# Nanobody mutations against a nucleotidyltransferase domain-containing protein

The target is a nucleotidyltransferase domain-containing protein from Candidatus Acidulodesulfobacterales.

Target sequence: MKSLKTLNLKDNEVQAITELKKRILQLYPDAAIVLFGSKARGDFNKDSDIDLLILLDAAVNSKVESNIISNALSNVYLKYPDNVFNILIKNENEWNHYKGNPFLKENINKEGIYI

Starting nanobody, numbered sequentially along the chain: QVQLQESGGGLVQAGGSLRLSCAASGNGYRIIEMGWYRQAPGKERELVASISLDDSIDYADSVKGRFTISRDNAKNTVYLQMNSLKPEDTAVYYCAALIYAPPSDDPDIRFAKLYWGQGTQVTVSS

Folding the sequences together gives this model.
């Protein structure tokens, strides 16, 4: 794991992200987790959301999303209830050819940090 | 925004029972987990019981076998049946709902945040 502590985040935030990453990798061992947004740029304040892109080798459907919700995200909130996450879950190939918001794609390419 | 309405707290003698209810209302959200936390004076807030979207349930070890969480999906309401109450169960009980919904600006991103009710006092006398 790339050191989250070099990003000057709160201990609670580092713990929450670390736990989420651990649980996602238990479900999808080839997953990649990319921090983006203000916490990746370093221009966050204490109330800023945690913006994560989760890249999977598998196709992302409702079963995959439900698995991550039930077996990773919910468990993180049980331990670290005060965090706010913005989460984008994509298949890696579909992300490479992403046709949604082009500003989002460009910003994550520029500022995203693999963690 | 989600609003959580709790009811059912009060004063009860040790060995007694109470049933807490929590109704969630509001638009534009998906509740993926509801549950109950409690906070006794001078202590940190702790999980009591939770129920997820797939009906997975967690209980704190201290309440297993005595408390039962359930929900009514049609009403977005969660219940906590508390039996065999002990003085150690005295606390403010908070309903919580984990919201997972798209933000208004980008439908691909999911916003996740735990929302809290106002709390209801449960007092168990010996």
């Amino acid at each position: 794991m790339k050191s989250l502590k070099t990003l000057n985040l709160k201990d609670n935030e580092v713990q929450a992200i670390t736990e989420l990453k651990k649980r996602i990798l238990q479900l999808y061992p080839d997953a990649a987790i990319v921090l983006f947004g203000s916490k990746a740029r370093g221009d966050f304040n204490k109330d800023s959301d945690i913006d994560l892109l989760i890249l999977l080798d598998a196709a992302v459907n409702s079963k995959v999303e439900s698995n991550i919700i039930s077996n990773a995200l919910s468990n993180v909130y049980l331990k670290y209830p005060d965090n706010v996450f913005n989460i984008l879950i994509k298949n890696e190939n579909e992300w490479n050819h992403y046709k949604g918001n082009p500003f989002l794609k460009e910003n994550i390419n520029k500022e995203g940090i693999y963690i | 925004q989600v609003q959580l309405q709790e009811s059912g707290g009060g004063l009860v003698q040790a060995g007694g029972s109470l049933r807490l209810s929590c109704a969630a209302s509001g638009n534009g959200y998906r509740i993926i987990e509801m549950g109950w936390y409690r906070q006794a004076p001078g202590k940190e807030r702790e999980l009591v019981a939770s129920i997820s979207l797939d009906d997975s349930i967690d209980y704190a070890d201290s309440v297993k076998g005595r408390f039962t969480i359930s929900r009514d999906n049609a009403k977005n309401t969660v219940y906590l049946q508390m039996n065999s109450l002990k003085p150690e169960d005295t606390a403010v009980y908070y309903c919580a709902a984990l919201i997972y919904a798209p933000p208004s600006d980008d439908p691909d991103i999911r916003f996740a945040k735990l929302y809290w009710g106002q709390g209801t006092q449960v007092t168990v006398s010996s």

Every structure and outcome here reflects a computational model's view of the interface rather than a laboratory measurement.

## 1. D54I

For D54I, predicted binding to the target is about the same. Aspartate and isoleucine at this CDR2 position both only graze target S70, so exchanging charge for hydrophobic bulk adds no real contact. The starting design is retained.

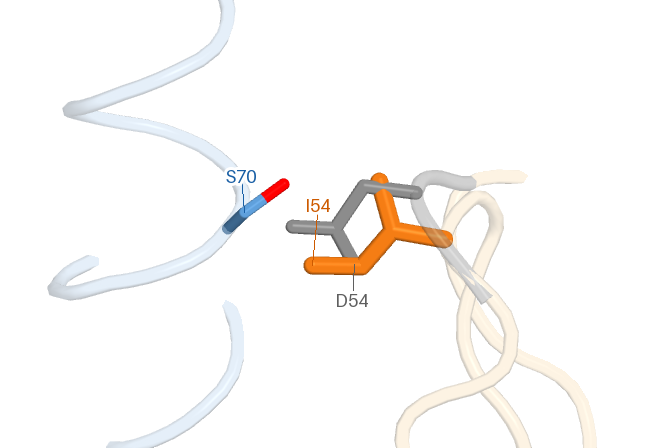
D54I is shown near target S70, with the old side chain gray, the new one orange and target residues blue. Each close-up shows one of several predicted models, with close polar atoms joined by dashes; the text goes by what most predictions agree on, which may be fewer bonds.

## 2. D54N/F111R

D54N/F111R is predicted to make the binder far more potent at binding than the starting design. In CDR3, F111 rests against target V84. Arginine keeps that contact, extends to target N86 and forms a salt bridge with target D49. In CDR2, N54 settles against target S70, while elsewhere binder D108 loses its salt bridge to target K90.

Arginine plausibly suits a site with a nonpolar surface beside an acid, although neither mutation is tested alone. Both are carried forward.

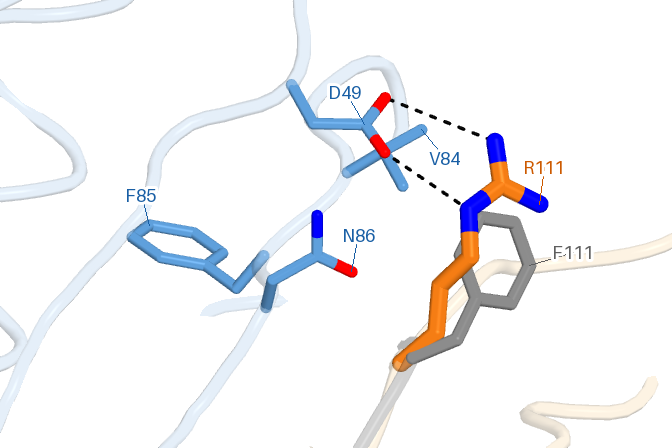
F111R is shown with target D49, V84, F85 and N86.

## 3. I32V/L98M/Y100I/I109T

For I32V/L98M/Y100I/I109T, the predicted result is much weaker binding than that of the best design so far. The original residues supply hydrophobic packing: I32 in CDR1 meets target I69, and in CDR3, L98 meets target Y77, Y100 covers target E65, I69 and L73, and I109 meets target N86, L88 and L104. The mutant cannot be placed reliably on the target. Disturbing several packing sites may be responsible, but the effects cannot be separated. The set is discarded.

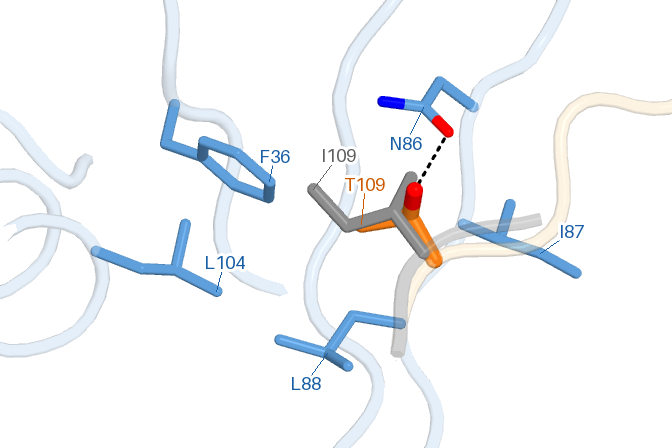
I109T is shown with target F36, N86, I87, L88 and L104.

## 4. A112L

A112L, within CDR3, strongly disfavors binding in the model. Alanine lies against target Y77, and its backbone hydrogen-bonds to target Y77 and F85. Leucine preserves these interactions and also reaches target I69 and L73, but binder Y100 loses its hold on target E65, and binder D58 leaves target L78. The larger side chain may displace its neighbors. Alanine stays.

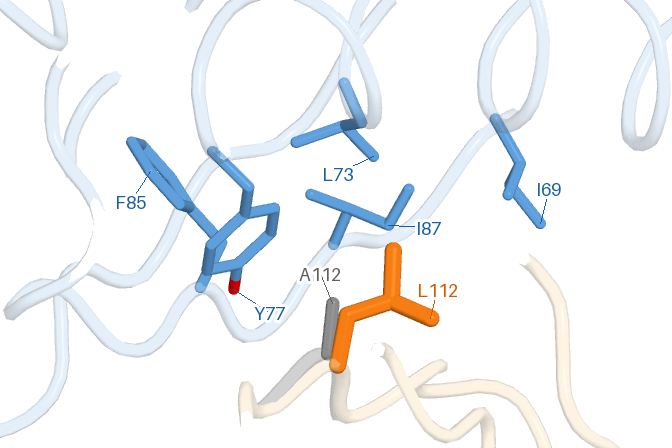
A112L is shown with target I69, L73, Y77, F85 and I87.

## 5. I32L

In the computational screen, I32L is predicted to weaken binding greatly. Both isomers contact target I69, but with leucine, binder Y100 loses target L73 and binder I109 loses target L88. The altered branching in CDR1 may shift how CDR3 sits. The mutation is dropped.

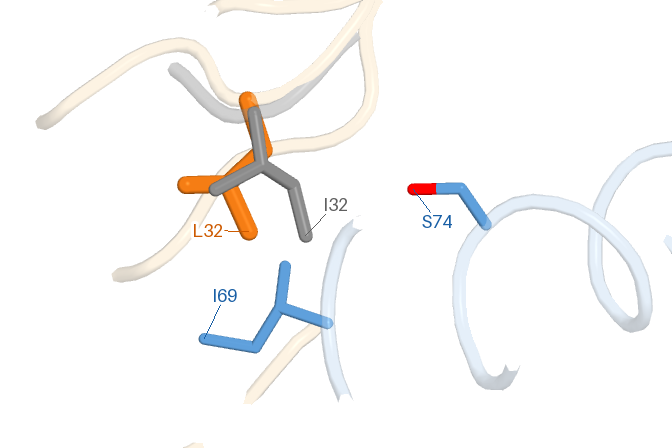
I32L is shown with target I69 and S74.

## 6. R30H/R110Y/R111H/K113R

For R30H/R110Y/R111H/K113R, predicted binding is far lower. Beforehand, R30 in CDR1 hydrogen-bonds to target S66. In CDR3, R110 and R111 form salt bridges with target E65 and D49, respectively, and K113 lies against target V84. The mutant yields no dependable binding arrangement. Removing three arginines may cost too many polar interactions, though no single mutation can be blamed. None is kept.

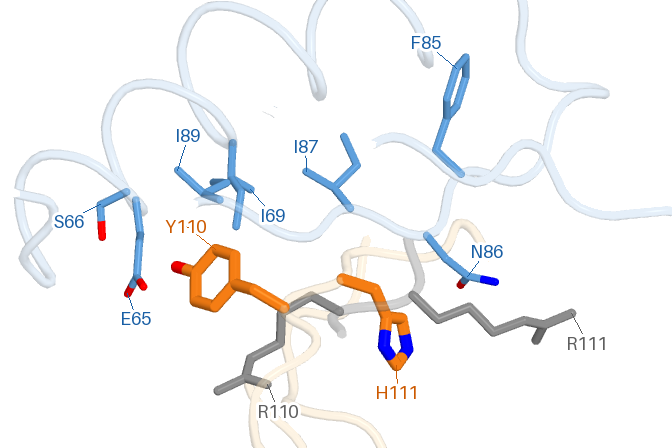
R110Y/R111H is shown with target E65, S66, I69, F85, N86, I87 and I89.

## 7. Y100N

Y100N is expected to leave the binder far less potent than the best design so far. Tyrosine hydrogen-bonds to target E65 and spreads over target E65, I69 and L73 on a helix. With asparagine, the model finds no convincing complex, suggesting that a short polar group cannot replace the ring. Tyrosine stays.

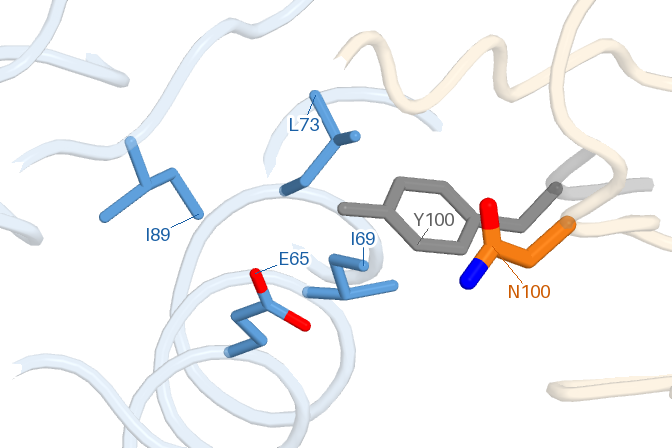
Y100N is shown with target E65, I69, L73 and I89.

## 8. N54D/R110K/R111Q/L114I

The prediction for N54D/R110K/R111Q/L114I is much worse binding. D54 gives up the contact with target S70. K110 retains the backbone hydrogen bond to target I87 but not the salt bridge to target E65. Q111 still touches target V84 and hydrogen-bonds to target N86, yet loses the bridge to target D49. I114 adds target Y77 to its contact with P81, while binder Y100 loses some packing.

The loss of both arginine salt bridges is a plausible cause, though it is not isolated. The set is discarded.

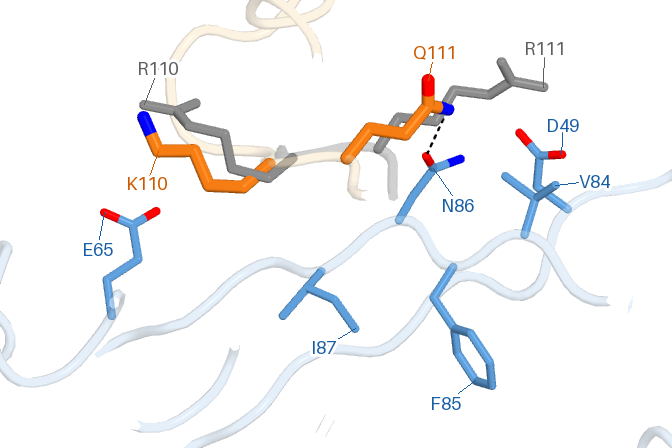
R110K/R111Q is shown with target D49, E65, V84, F85, N86 and I87.

## 9. Y100F

Y100F, at the CDR3 interface, is computed to disfavor binding strongly. Phenylalanine keeps the contact with target I69 but loses target L73 and E65, including the hydrogen bond. Binder D108 regains its salt bridge to target K90, without rescuing the design. Since only a hydroxyl is removed, that group may help position the ring. Tyrosine is retained.

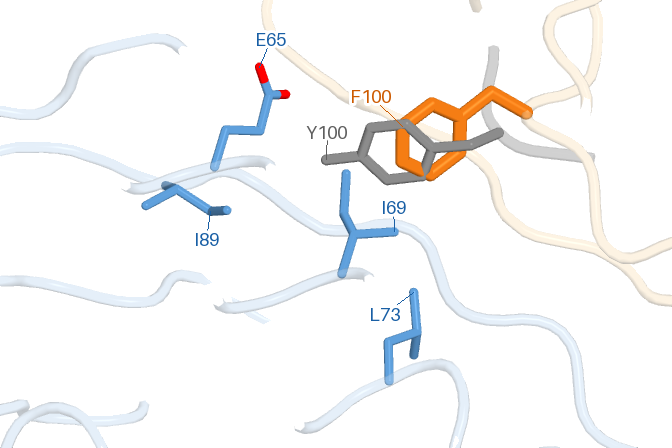
Y100F is shown with target E65, I69, L73 and I89.

## 10. Y100K/R110Y

The screen predicts that Y100K/R110Y weakens binding greatly. The pair replaces the ring covering target I69 and L73 and the arginine bridging to target E65, and no reliable complex emerges. The result fits the sensitivity of binder position 100 and says little about R110Y alone. Neither is adopted.

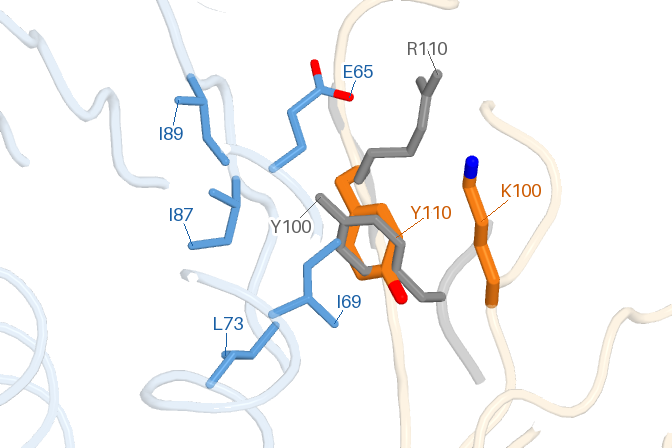
Y100K/R110Y is shown with target E65, I69, L73, I87 and I89.

## 11. P103L

For P103L, predicted binding is higher. Proline at this CDR3 position has no stable contact with the target, and leucine only brushes target N86. Binder D108 recovers its salt bridge to target K90, but that also occurs in trials 4, 8 and 9, so the contacts do not explain the gain well. Removing proline may let the loop relax. P103L is carried forward.

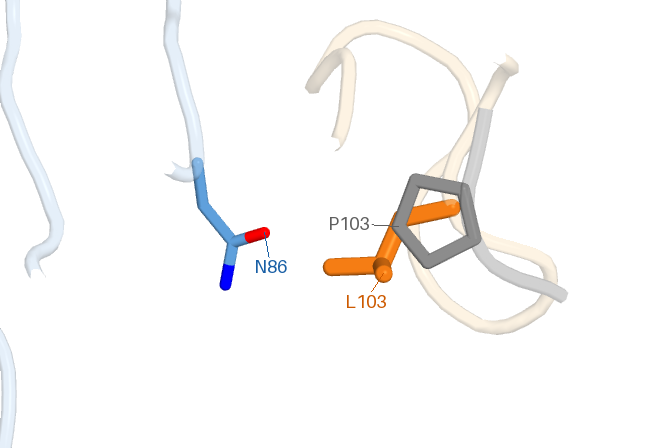
P103L is shown with target N86.

## 12. I32V/S52R/R110Y/L114M

I32V/S52R/R110Y/L114M is predicted to make the binder more potent than the best design so far. In CDR2, S52 makes no lasting contact, whereas arginine reaches a target helix, lying against S74 and hydrogen-bonding to N75 and the S70 backbone. V32 keeps target I69, and M114 adds target Y77 to P81. Y110 gives up the salt bridge to target E65 but preserves the backbone bond to target I87. Framework residues Y37 and W116 of the binder also gain contacts.

R52 is a plausible contributor, though credit belongs to the set. I32V and R110Y, both present in earlier losing combinations, are tolerated here. All four are carried forward.

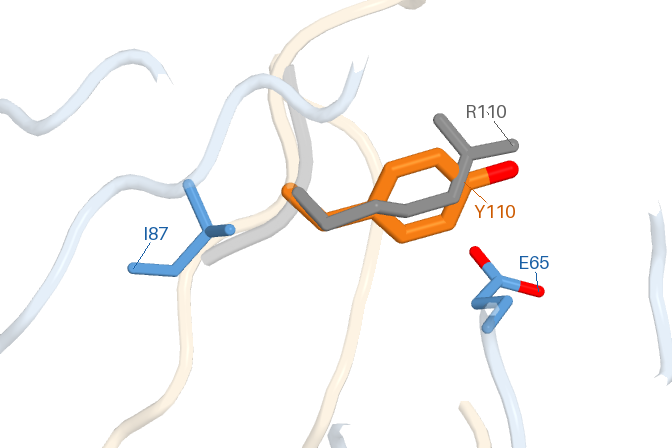
R110Y is shown with target E65 and I87.

## 13. D106Q

For D106Q, little change in binding is expected. This CDR3 residue trades a hydrogen bond to target N101 for packing against target L104, and binder Y37 and D108 each gain a contact. The changes may roughly cancel. Aspartate stays.

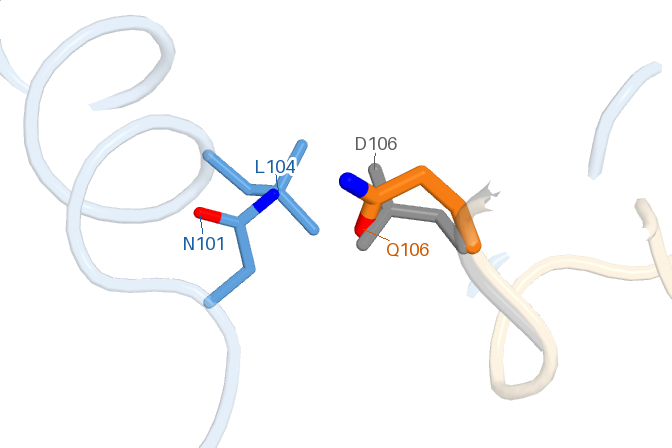
D106Q is shown with target N101 and L104.

## 14. A112G

A112G, within CDR3, disfavors binding in the model. Glycine keeps both backbone hydrogen bonds but loses the packing that alanine now makes against target L73 and Y77. Together with A112L, this suggests a pocket sized for a methyl group. The mutation is dropped.

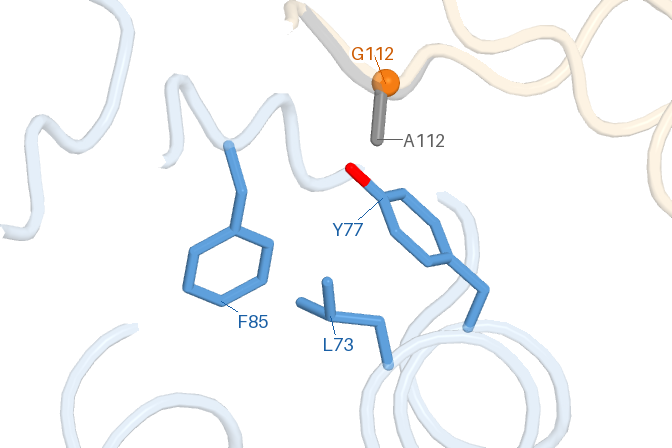
A112G is shown with target L73, Y77 and F85.

## 15. L98I/A112V

In the screen, L98I/A112V is predicted to weaken binding. Both residues keep their contacts, with I98 adding target S74 and V112 adding target I87. However, binder R52 and N54 lose packing on target S74 and S70, and binder Y37 loses a hydrogen bond to the target Y77 backbone. Crowding at position 112 would fit the leucine result, but L98I may contribute. Neither is kept.

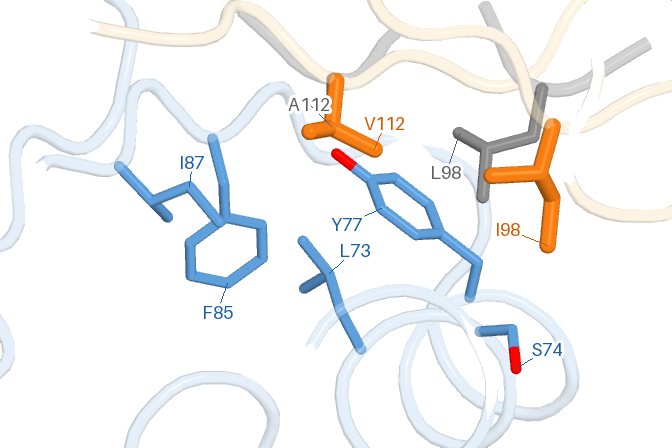
L98I/A112V is shown with target L73, S74, Y77, F85 and I87.

## 16. E33L

For E33L, predicted binding is higher. Glutamate in CDR1 makes only glancing contact with target S74, Y77 and L78, whereas leucine packs against target L78. Binder Y37 and N54 gain hydrogen bonds to target L78 and S70, although binder D58 leaves target L78. A nonpolar side chain probably suits this hydrophobic patch better than an unpaired charge. E33L is carried forward.

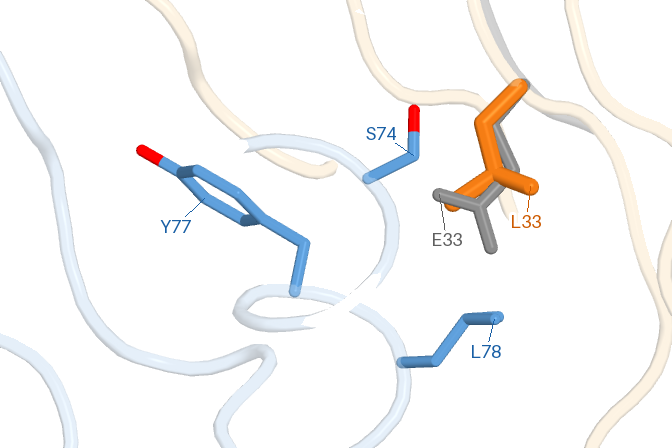
E33L is shown with target S74, Y77 and L78.

## 17. D108E

D108E is expected to leave the binder about as potent as the best design so far. Both acids at this CDR3 position form a salt bridge with target K90 and a hydrogen bond with target Y98. The longer chain shifts its packing from target K90 to Y98. Aspartate is retained.

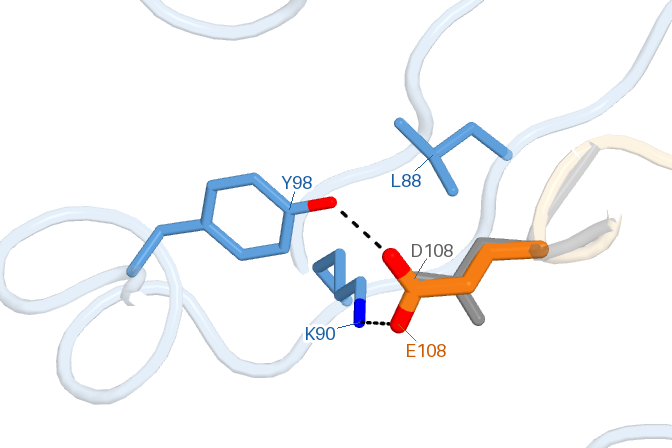
D108E is shown with target L88, K90 and Y98.

## Final design and target preferences

The best design overall comes from trial 16 and carries I32V/E33L/S52R/D54N/P103L/R110Y/F111R/L114M. Its interface is modelled with confidence, and it is predicted to bind far better than the start.

Final sequence: QVQLQESGGGLVQAGGSLRLSCAASGNGYRIVLMGWYRQAPGKERELVASIRLNDSIDYADSVKGRFTISRDNAKNTVYLQMNSLKPEDTAVYYCAALIYAPLSDDPDIYRAKMYWGQGTQVTVSS

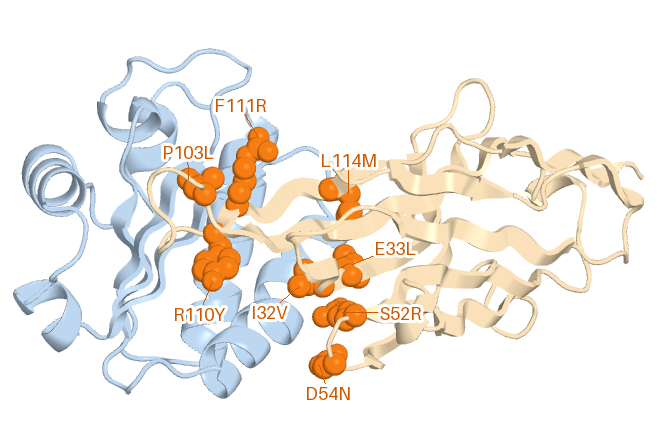
The final complex is shown with the target pale blue, the binder pale orange and side chains that differ from the start as orange spheres.

The predictions favor a CDR3 that pairs with a target strand, through backbone bonds from binder positions 110 and 112 to target I87 and F85, while covering the adjacent helix. Position 112 prefers alanine. Position 100 prefers tyrosine over target I69 and L73, even though its hydrogen bond to target E65 is absent from the final model.

Hydrophobic side chains suit binder position 32 against target I69, 33 against L78, 98 and 114 against Y77, and 109 against L88 and L104. Among polar contacts, the favored designs pair binder R111 with target D49, binder R52 and N54 with the target S70–N75 stretch, and either acid at binder 108 with target K90. The support for R52, N54 and R111 comes only from combined mutations. Leucine is favored over proline at binder 103, for unclear reasons.

The predictions argue against replacing binder Y100, enlarging or shrinking A112, placing leucine at 32, keeping an acid at 33, and removing several interface arginines at once.